Mutating a minibinder against a septum formation-related domain

A loop valine with a glutamate next door is the most distinctive residue of this site, a small hydrophobic knob on a largely acidic surface. The target is a septum formation-related domain-containing protein from Microbacteriaceae, and the binder is a 90-residue minibinder. All structures and binding effects here are predictions; nothing has been measured.

Target sequence: MIQDLLPGETRDPETGEIVEGGSTDVLTLEEGDCIDDEASAEAPAEGEEDMEEIYDVPTVPCSDPHTWEVMTNLVMTDDDFSGDAETAAYADEQCLTEFEGFIGVAHDDSMHDFTYYVPTAASWAAGDRTINCLIGGVEQTTGSLRDAGR

Starting binder: SLSENERRALLKRIYYEVLDFLEKGGKYFEYEVINKEKGEYVYPKAFKKDGKYILYVFDNDEVTIYERDNIEVIAMKFARKVVRGERRLQ

Co-folded model of the target and the binder:
Amino acid sequence: MIQDLLPGETRDPETGEIVEGGSTDVLTLEEGDCIDDEASAEAPAEGEEDMEEIYDVPTVPCSDPHTWEVMTNLVMTDDDFSGDAETAAYADEQCLTEFEGFIGVAHDDSMHDFTYYVPTAASWAAGDRTINCLIGGVEQTTGSLRDAGR
Amino acid sequence: SLSENERRALLKRIYYEVLDFLEKGGKYFEYEVINKEKGEYVYPKAFKKDGKYILYVFDNDEVTIYERDNIEVIAMKFARKVVRGERRLQ
């Protein structure tokens, strides 16, 4: 799969921070990890069918330009998968409530935005219950947006 | 339907168009998103007045008005309304 084609991330053993970016298992993302969504992760040449089972994302040290920062991870406790639309709606509501606490300003007053990774039907069947709430701006950023106030 | 990359590209494009327009102080910057199959629309309208930036959002029959000192906040809110409206076309 994609992990066999791309090197993984390196983390500082004392802090857990990513010091050398790579293909990172989505389930292992930690608050404060930084993702470069524009980085060329080597996707399989066979196209989109491999993308349905995406388990990894391109991470970088937060000192490098990045698209998203993980502001928090939420764990769903439902018994059954509610479906793509309902899961996305739930993530949207929950990640919105986390936004102000992270950046220090209400979403309506910020020049930044948020998005999320959510379980799919397939990953749910494999045990995935994690929503990653992600924060970013129009352009890539360096450093953390925590307490940025804008 | 738009991919996540396409949504981000659209967001960035609209954000900078609104930003440039508001800096130049034109009359109104407007965008219409219409879902013809559902008869739904989102119609953000932005302008600069007295050192502030105003955004009217007509979302079907609802009107929301935002007024901010920060141009980037208004440009982002405008662009987000456009992107959210475009999802309805999917």

That valine is target V138. From the binder's first helix, K12, Y15 and Y16 rest against it, while R8 hydrogen-bonds to the backbone there. The second helix puts M76 against target M111, H112 and V138, and R80 against target H107 and D113. Binder K77 and R68 form salt bridges with target D108 and D109, respectively. Mutations are always in the binder, and each variant is compared with the parent sequence, meaning the best design so far.

1. E4R is written here as E4->R, and E4->R + L19->K is predicted to make the binder superior to the starting design. Both sit in the first helix. L19 has no stable contact, whereas K19 forms a salt bridge with target E139. E4 grazes target T115, and R4 finds no lasting partner. The pose shifts, and binder K12 trades target E139 for E38. Extra positive charge plausibly suits this acidic surface, though neither mutation is tested alone. Both are carried forward.

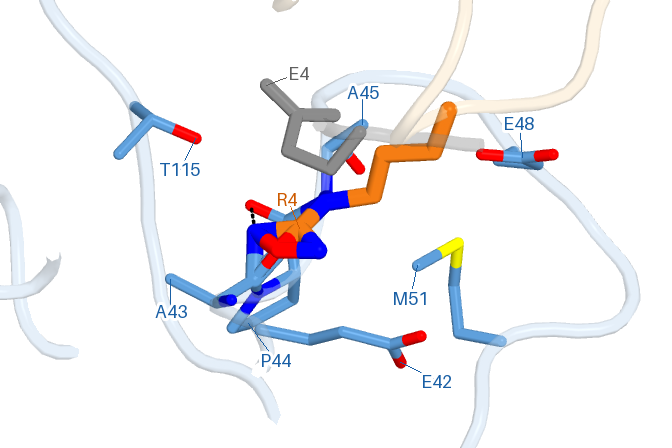
E4->R near target E42, P44, E48 and T115, with the old side chain in gray, the new one in orange and target residues in blue. These views use one predicted model apiece and draw its polar contacts as dashes; only those that persist from model to model count as bonds in the text.

2. For S3->A + R68->L, the predicted consequence is a large loss of binding. S3, in a loop, has no regular partner, but R68 reaches from the fourth strand to pair with target D109. The variant gives no reliable pose to inspect. Leucine cannot replace a salt bridge, which makes it the likelier cause. The parent sequence stays.

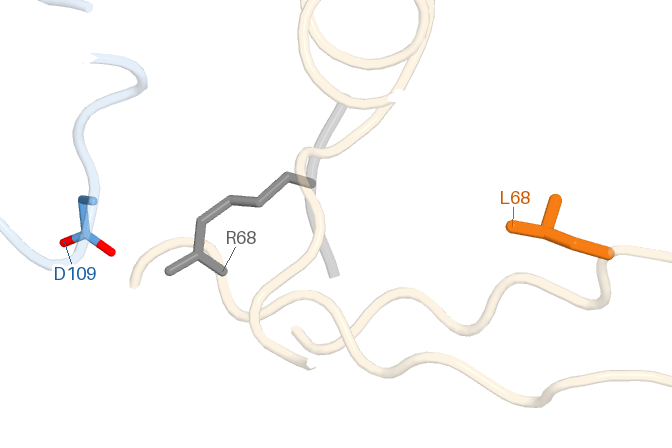
R68->L beside target D109, with the variant superimposed on the parent's pose.

3. When introduced into this binder, R4->N + Y16->R has essentially no effect on modelled binding. Neither residue at position 4 holds a contact. Y16 lies against target V138 and E139, and arginine gives that up. As the pose shifts, binder R84 gains a salt bridge to target D108 and binder R8 loses its bond to target G137. Either the ring is dispensable or the changes offset each other. Neither mutation is kept.

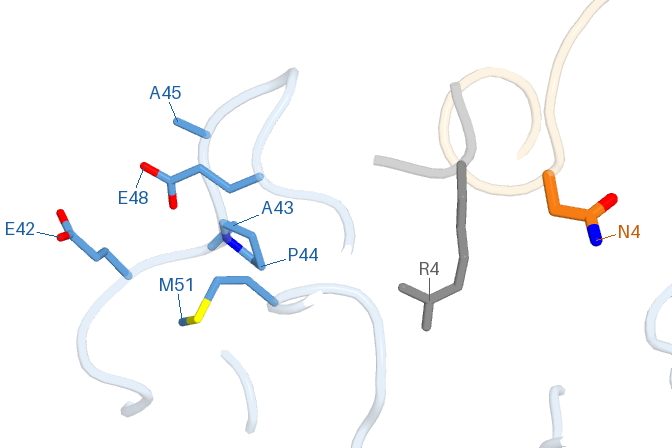
R4->N near target E42, A43, P44 and E48.

4. Predicted binding with Y15->E + V73->I worsens sharply. In the parent sequence, Y15 covers target V138 and E139 and hydrogen-bonds to the latter, while V73 in the second helix touches target M111. No dependable pose emerges. A carboxylate facing target E139 would probably be repelled, but the larger isoleucine could also crowd the interface. Both are dropped.

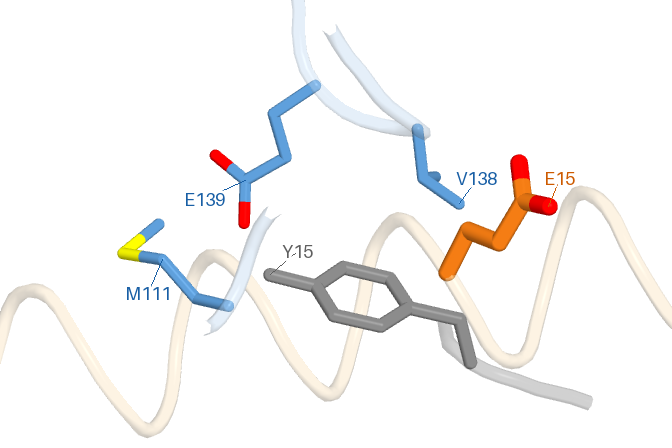
Y15->E overlaid on the parent's pose, with target M111, V138 and E139.

5. N5->K + R7->E is expected to make a better binder than the parent sequence. Near the start of the first helix, N5 only brushes target E42 and A43, while the longer lysine settles against target P44. Position 7 has no stable contact either way. The pose adjusts: binder R4 now hydrogen-bonds to target T115 and binder R84 pairs with target D113, although binder Y16 leaves target V138. The benefit may come from this reseating as a whole. This becomes the parent sequence.

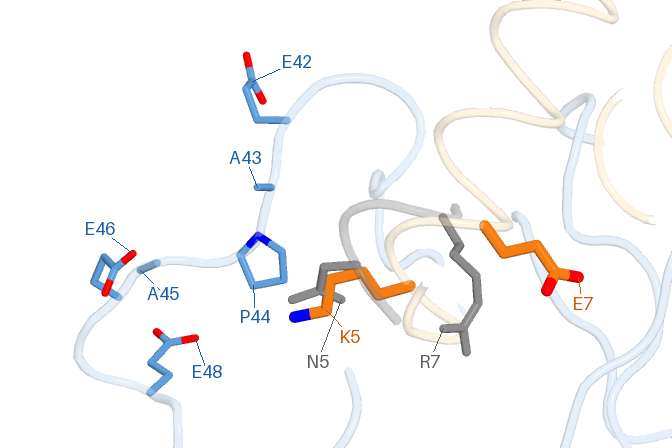
N5->K + R7->E alongside target E42, A43, P44 and E46.

6. The computed result of K77->Y + R80->Y is a large loss of binding. In the second helix, K77 forms salt bridges with target D108 and D109. R80 pairs with target D113 and hydrogen-bonds to target H107 and the backbone of H107, S110 and H112. The tyrosines still lie against this patch but make none of those polar bonds, which probably explains the drop. Neither is retained.

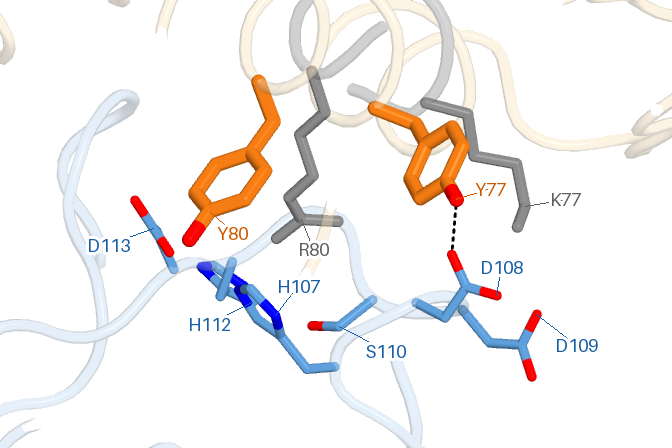
K77->Y + R80->Y among target H107, D108, D109, H112 and D113.

7. Introducing N35->S + K77->L leaves predicted binding about where it is. Position 35, in the first strand, has no lasting contact before or after. L77 gives up the lysine's salt bridges and simply leans on target D108. Meanwhile binder R68 gains a bond to that residue's backbone, and binder Y16 returns to target V138. The charge at 77 therefore looks replaceable, perhaps because other contacts compensate. The parent sequence is unchanged.

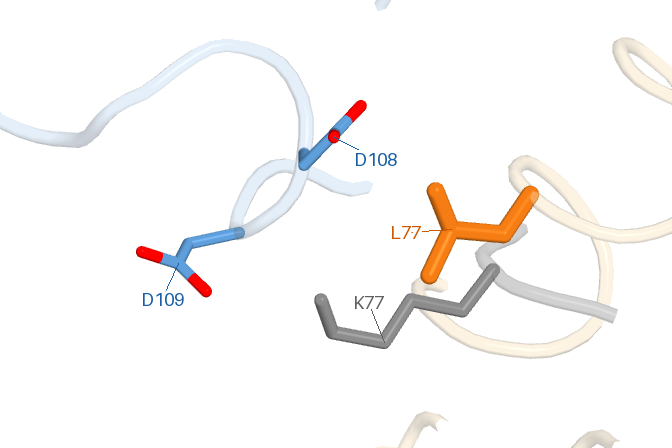
K77->L next to target D108 and D109.

8. Modelled binding with Y15->Q + R80->K falls steeply. Q15 still touches target V138 and hydrogen-bonds to E139, but no longer lies against that glutamate, and binder K19 loses its salt bridge there. K80 keeps bonds to target H107 and H112 while losing S110 and D113. A single amine likely cannot span as many partners as arginine's broad guanidinium group, although either mutation could drive the loss. Both are discarded.

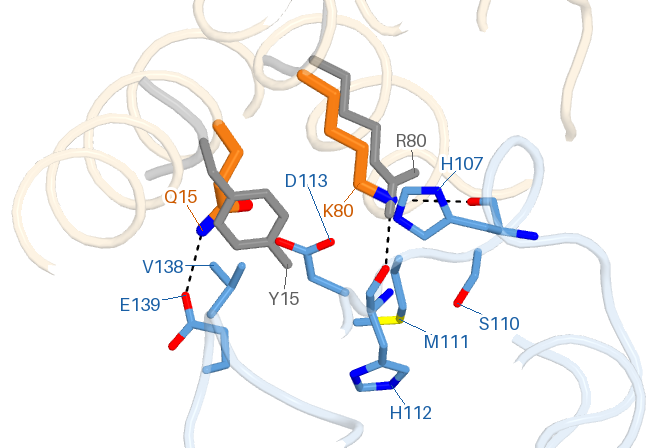
Y15->Q + R80->K with target H107, H112, D113, V138 and E139.

9. Y15->M + R84->V is predicted to make the binder far inferior to the parent sequence. Methionine only skims target V138 and loses the tyrosine's hold on E139. In the second helix, V84 loses the salt bridge to target D113, and binder R80 loses its own as well. Both helices seem to loosen, so the blame cannot be divided. The pair is not kept.

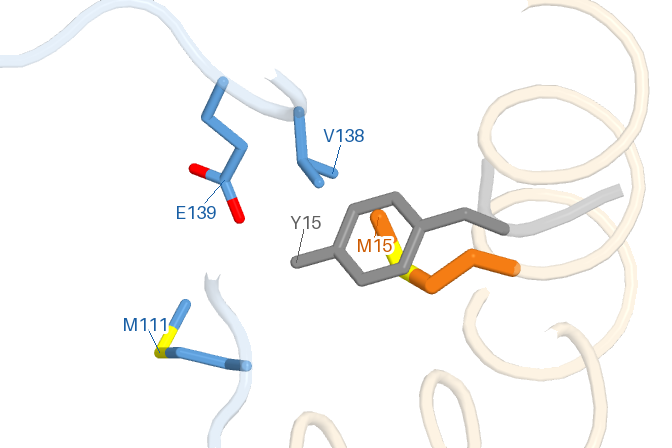
Y15->M facing target M111, V138 and E139.

10. R8->N + K77->R brings a large predicted loss in complex formation. R8 pairs with target D37, rests on W68 and hydrogen-bonds to the G137 backbone, whereas the short asparagine scarcely reaches target W68 and T115. R77 keeps much of the lysine's contact with target D108 and D109, though binder R80 loses its bridge to target D113. Lost reach at position 8 is the simpler explanation, but it is not isolated. The parent sequence stands.

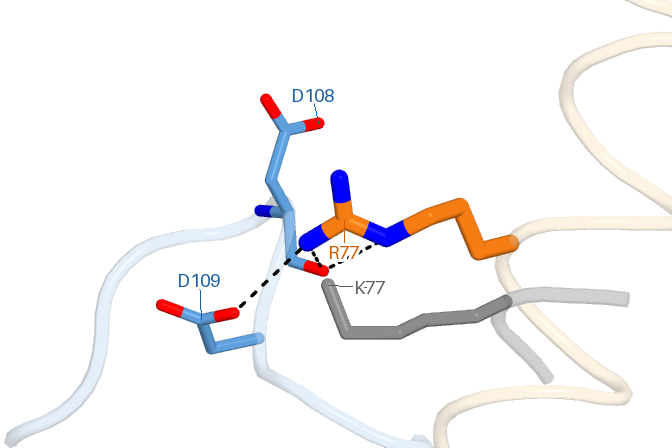
K77->R beside target D108 and D109.

11. Putting K19->D + R84->I into this binder severely impairs predicted binding. The original residues form salt bridges with target E139 and D113, respectively, and the variant cannot be placed with confidence. Neither replacement can pair with an acid, and aspartate at 19 would probably repel target E139. Neither goes forward.

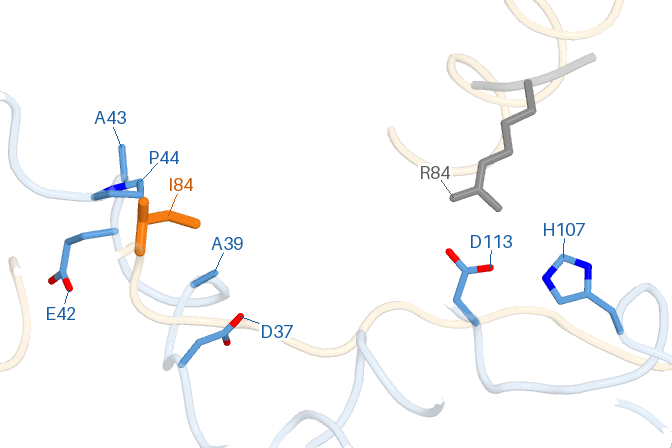
R84->I superimposed on the parent's pose, with target residues including D37, H107 and D113.

12. Computed binding with K12->L + K77->R worsens greatly. Leucine touches target V138 just as K12 does. R77 keeps a salt bridge to target D108 but loses its backbone bond and the contact with D109, and binder R4 lets go of target T115. These modest changes do not fully explain so large a drop, though removing a positive charge near an acidic surface may contribute. Both are dropped.

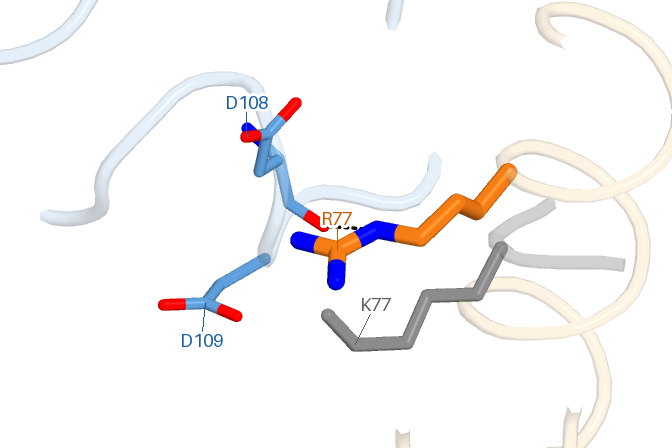
K77->R with target D108 and D109.

13. Y16->H + N70->E is expected to make a weaker binder than the parent sequence. Histidine keeps the tyrosine's contact with target E139. In a binder loop, N70 barely reaches target R150, while E70 forms a salt bridge with it, and binder S3 gains a hydrogen bond to target D50. The contacts do not account for the decline, a reminder that a new salt bridge guarantees nothing. The parent sequence stays.

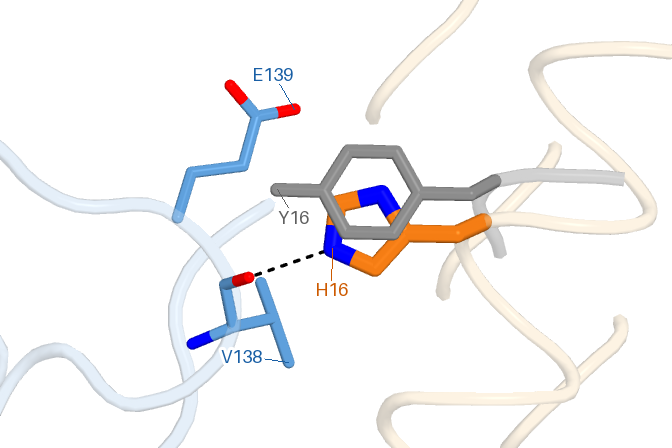
Y16->H near target V138 and E139.

14. For K77->L + R84->D, the predicted consequence is a gain in binding. L77 again trades salt bridges for simple contact with target D108, and D84 loses the arginine's link to target D113. The pose shifts, bringing binder L11 and Y16 onto target V138 and letting binder R68 bond to the target D108 backbone. Since K77->L with a different partner is neutral in variant 7, R84->D may tip the balance, perhaps by allowing a snugger fit around the valine. Both join the parent sequence.

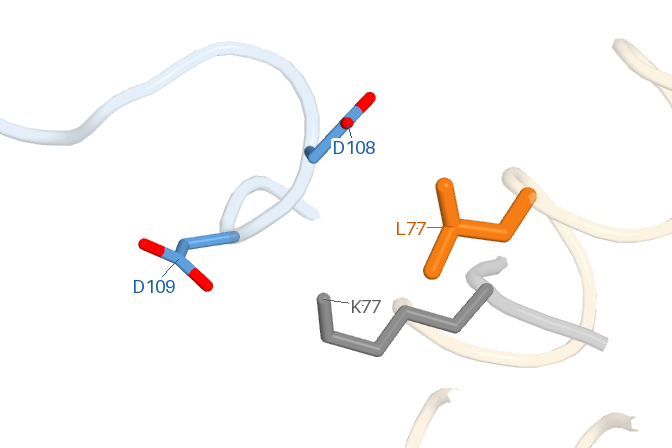
K77->L alongside target D108 and D109.

15. Once introduced, R8->V + K12->W strongly impairs modelled binding. Valine forfeits the arginine's contacts with target D37, W68 and G137 and merely grazes A41. Tryptophan still touches target V138 but loses the salt bridge that K12 now makes with target E38. New contacts from binder S3 and E6 apparently cannot make up for removing two long, positive side chains. Neither mutation is kept.

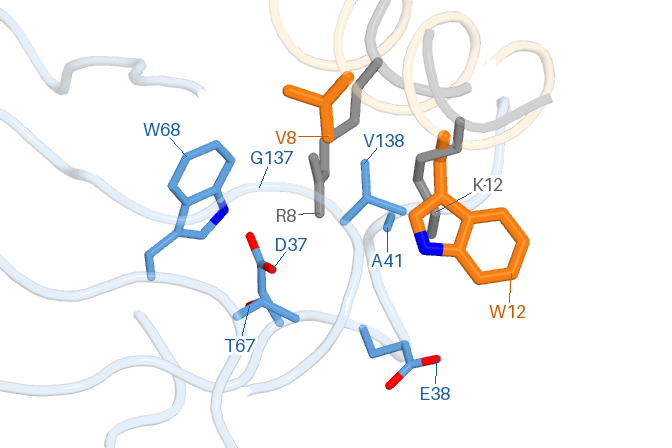
R8->V + K12->W among target D37, E38, A41, W68, G137 and V138.

16. Predicted binding with F21->L + Y43->K holds. Position 21 in the first helix and position 43 in the second strand have no persistent target contact in either form, which probably explains the tolerance. Binder R80 loses some close contact with target D113, at no evident cost. The parent sequence is retained.

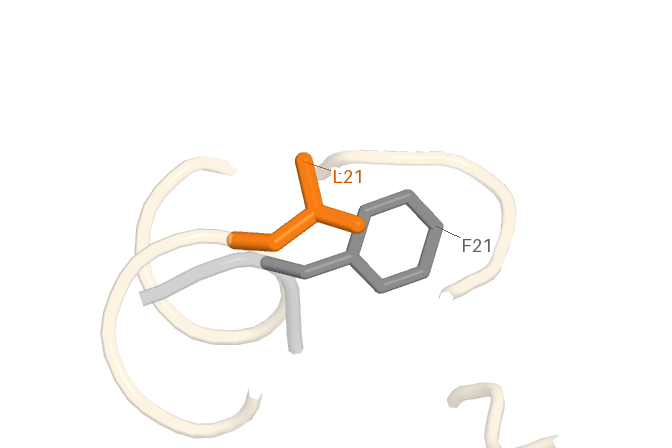
F21->L, with no target residue near enough to draw.

17. R8->V + R80->S is predicted to leave the binder far weaker than the parent sequence. R8 ties the first helix to target D37, W68 and G137, and R80 ties the second to target H107, D108 and D113. No trustworthy pose remains, presumably because two short, neutral side chains can supply neither the reach nor the charge. Both are discarded.

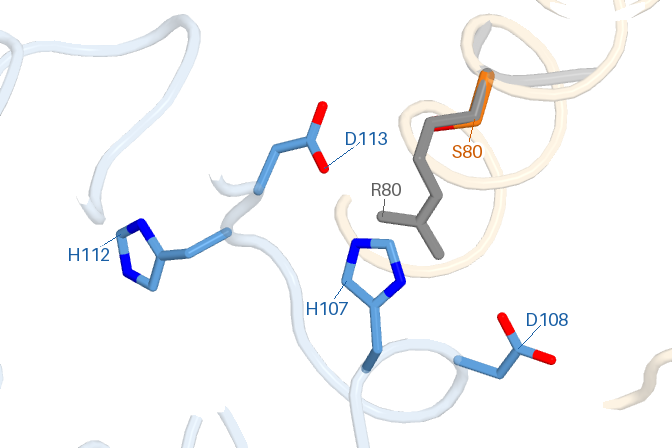
R80->S overlaid on the parent's pose, with target H107, D108, H112 and D113.

The best design overall is variant 14, which carries E4->R + N5->K + R7->E + L19->K + K77->L + R84->D. It is predicted to bind far better than the starting design, with a confidently modelled interface.

Final binder: SLSRKEERALLKRIYYEVKDFLEKGGKYFEYEVINKEKGEYVYPKAFKKDGKYILYVFDNDEVTIYERDNIEVIAMLFARKVVDGERRLQ

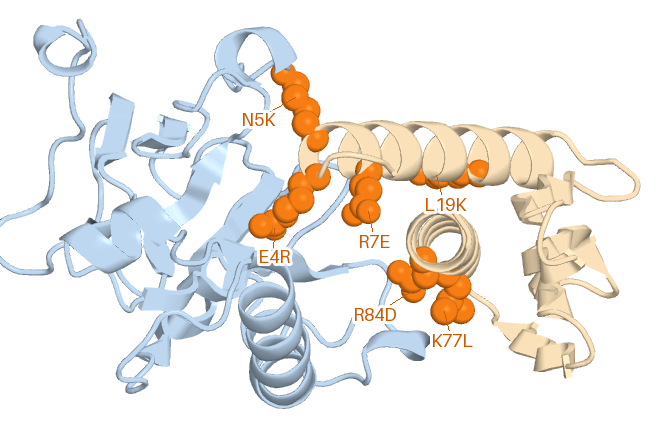
The whole final complex, with the target in pale blue, the binder in pale orange and side chains that differ from the start as orange spheres.

The predictions favor a binder that surrounds target V138 with nonpolar surface and meets the nearby acids with long, positive side chains. Binder L11, K12, Y15, Y16 and M76 enclose the valine, and binder E72, V73 and M76 cover target M111. Tyrosine looks best suited to position 15, where it offers both a ring and a hydrogen bond. Binder K12, K19 and R68 pair with target E38, E139 and D109, respectively, while binder R4 bonds to target T115 and Y116. Arginine is favored at 8 and 80, where each combines charge pairing, backbone hydrogen bonding and packing.

Because the mutations come in pairs, these preferences are inferences. They argue against shortening or neutralizing binder R8, R68 and R80, and against acids at 15 or 19. More positive charge is not always favored, though: position 77 accepts leucine, arginine there appears only in much poorer variants, and the best design does without a salt bridge at 84.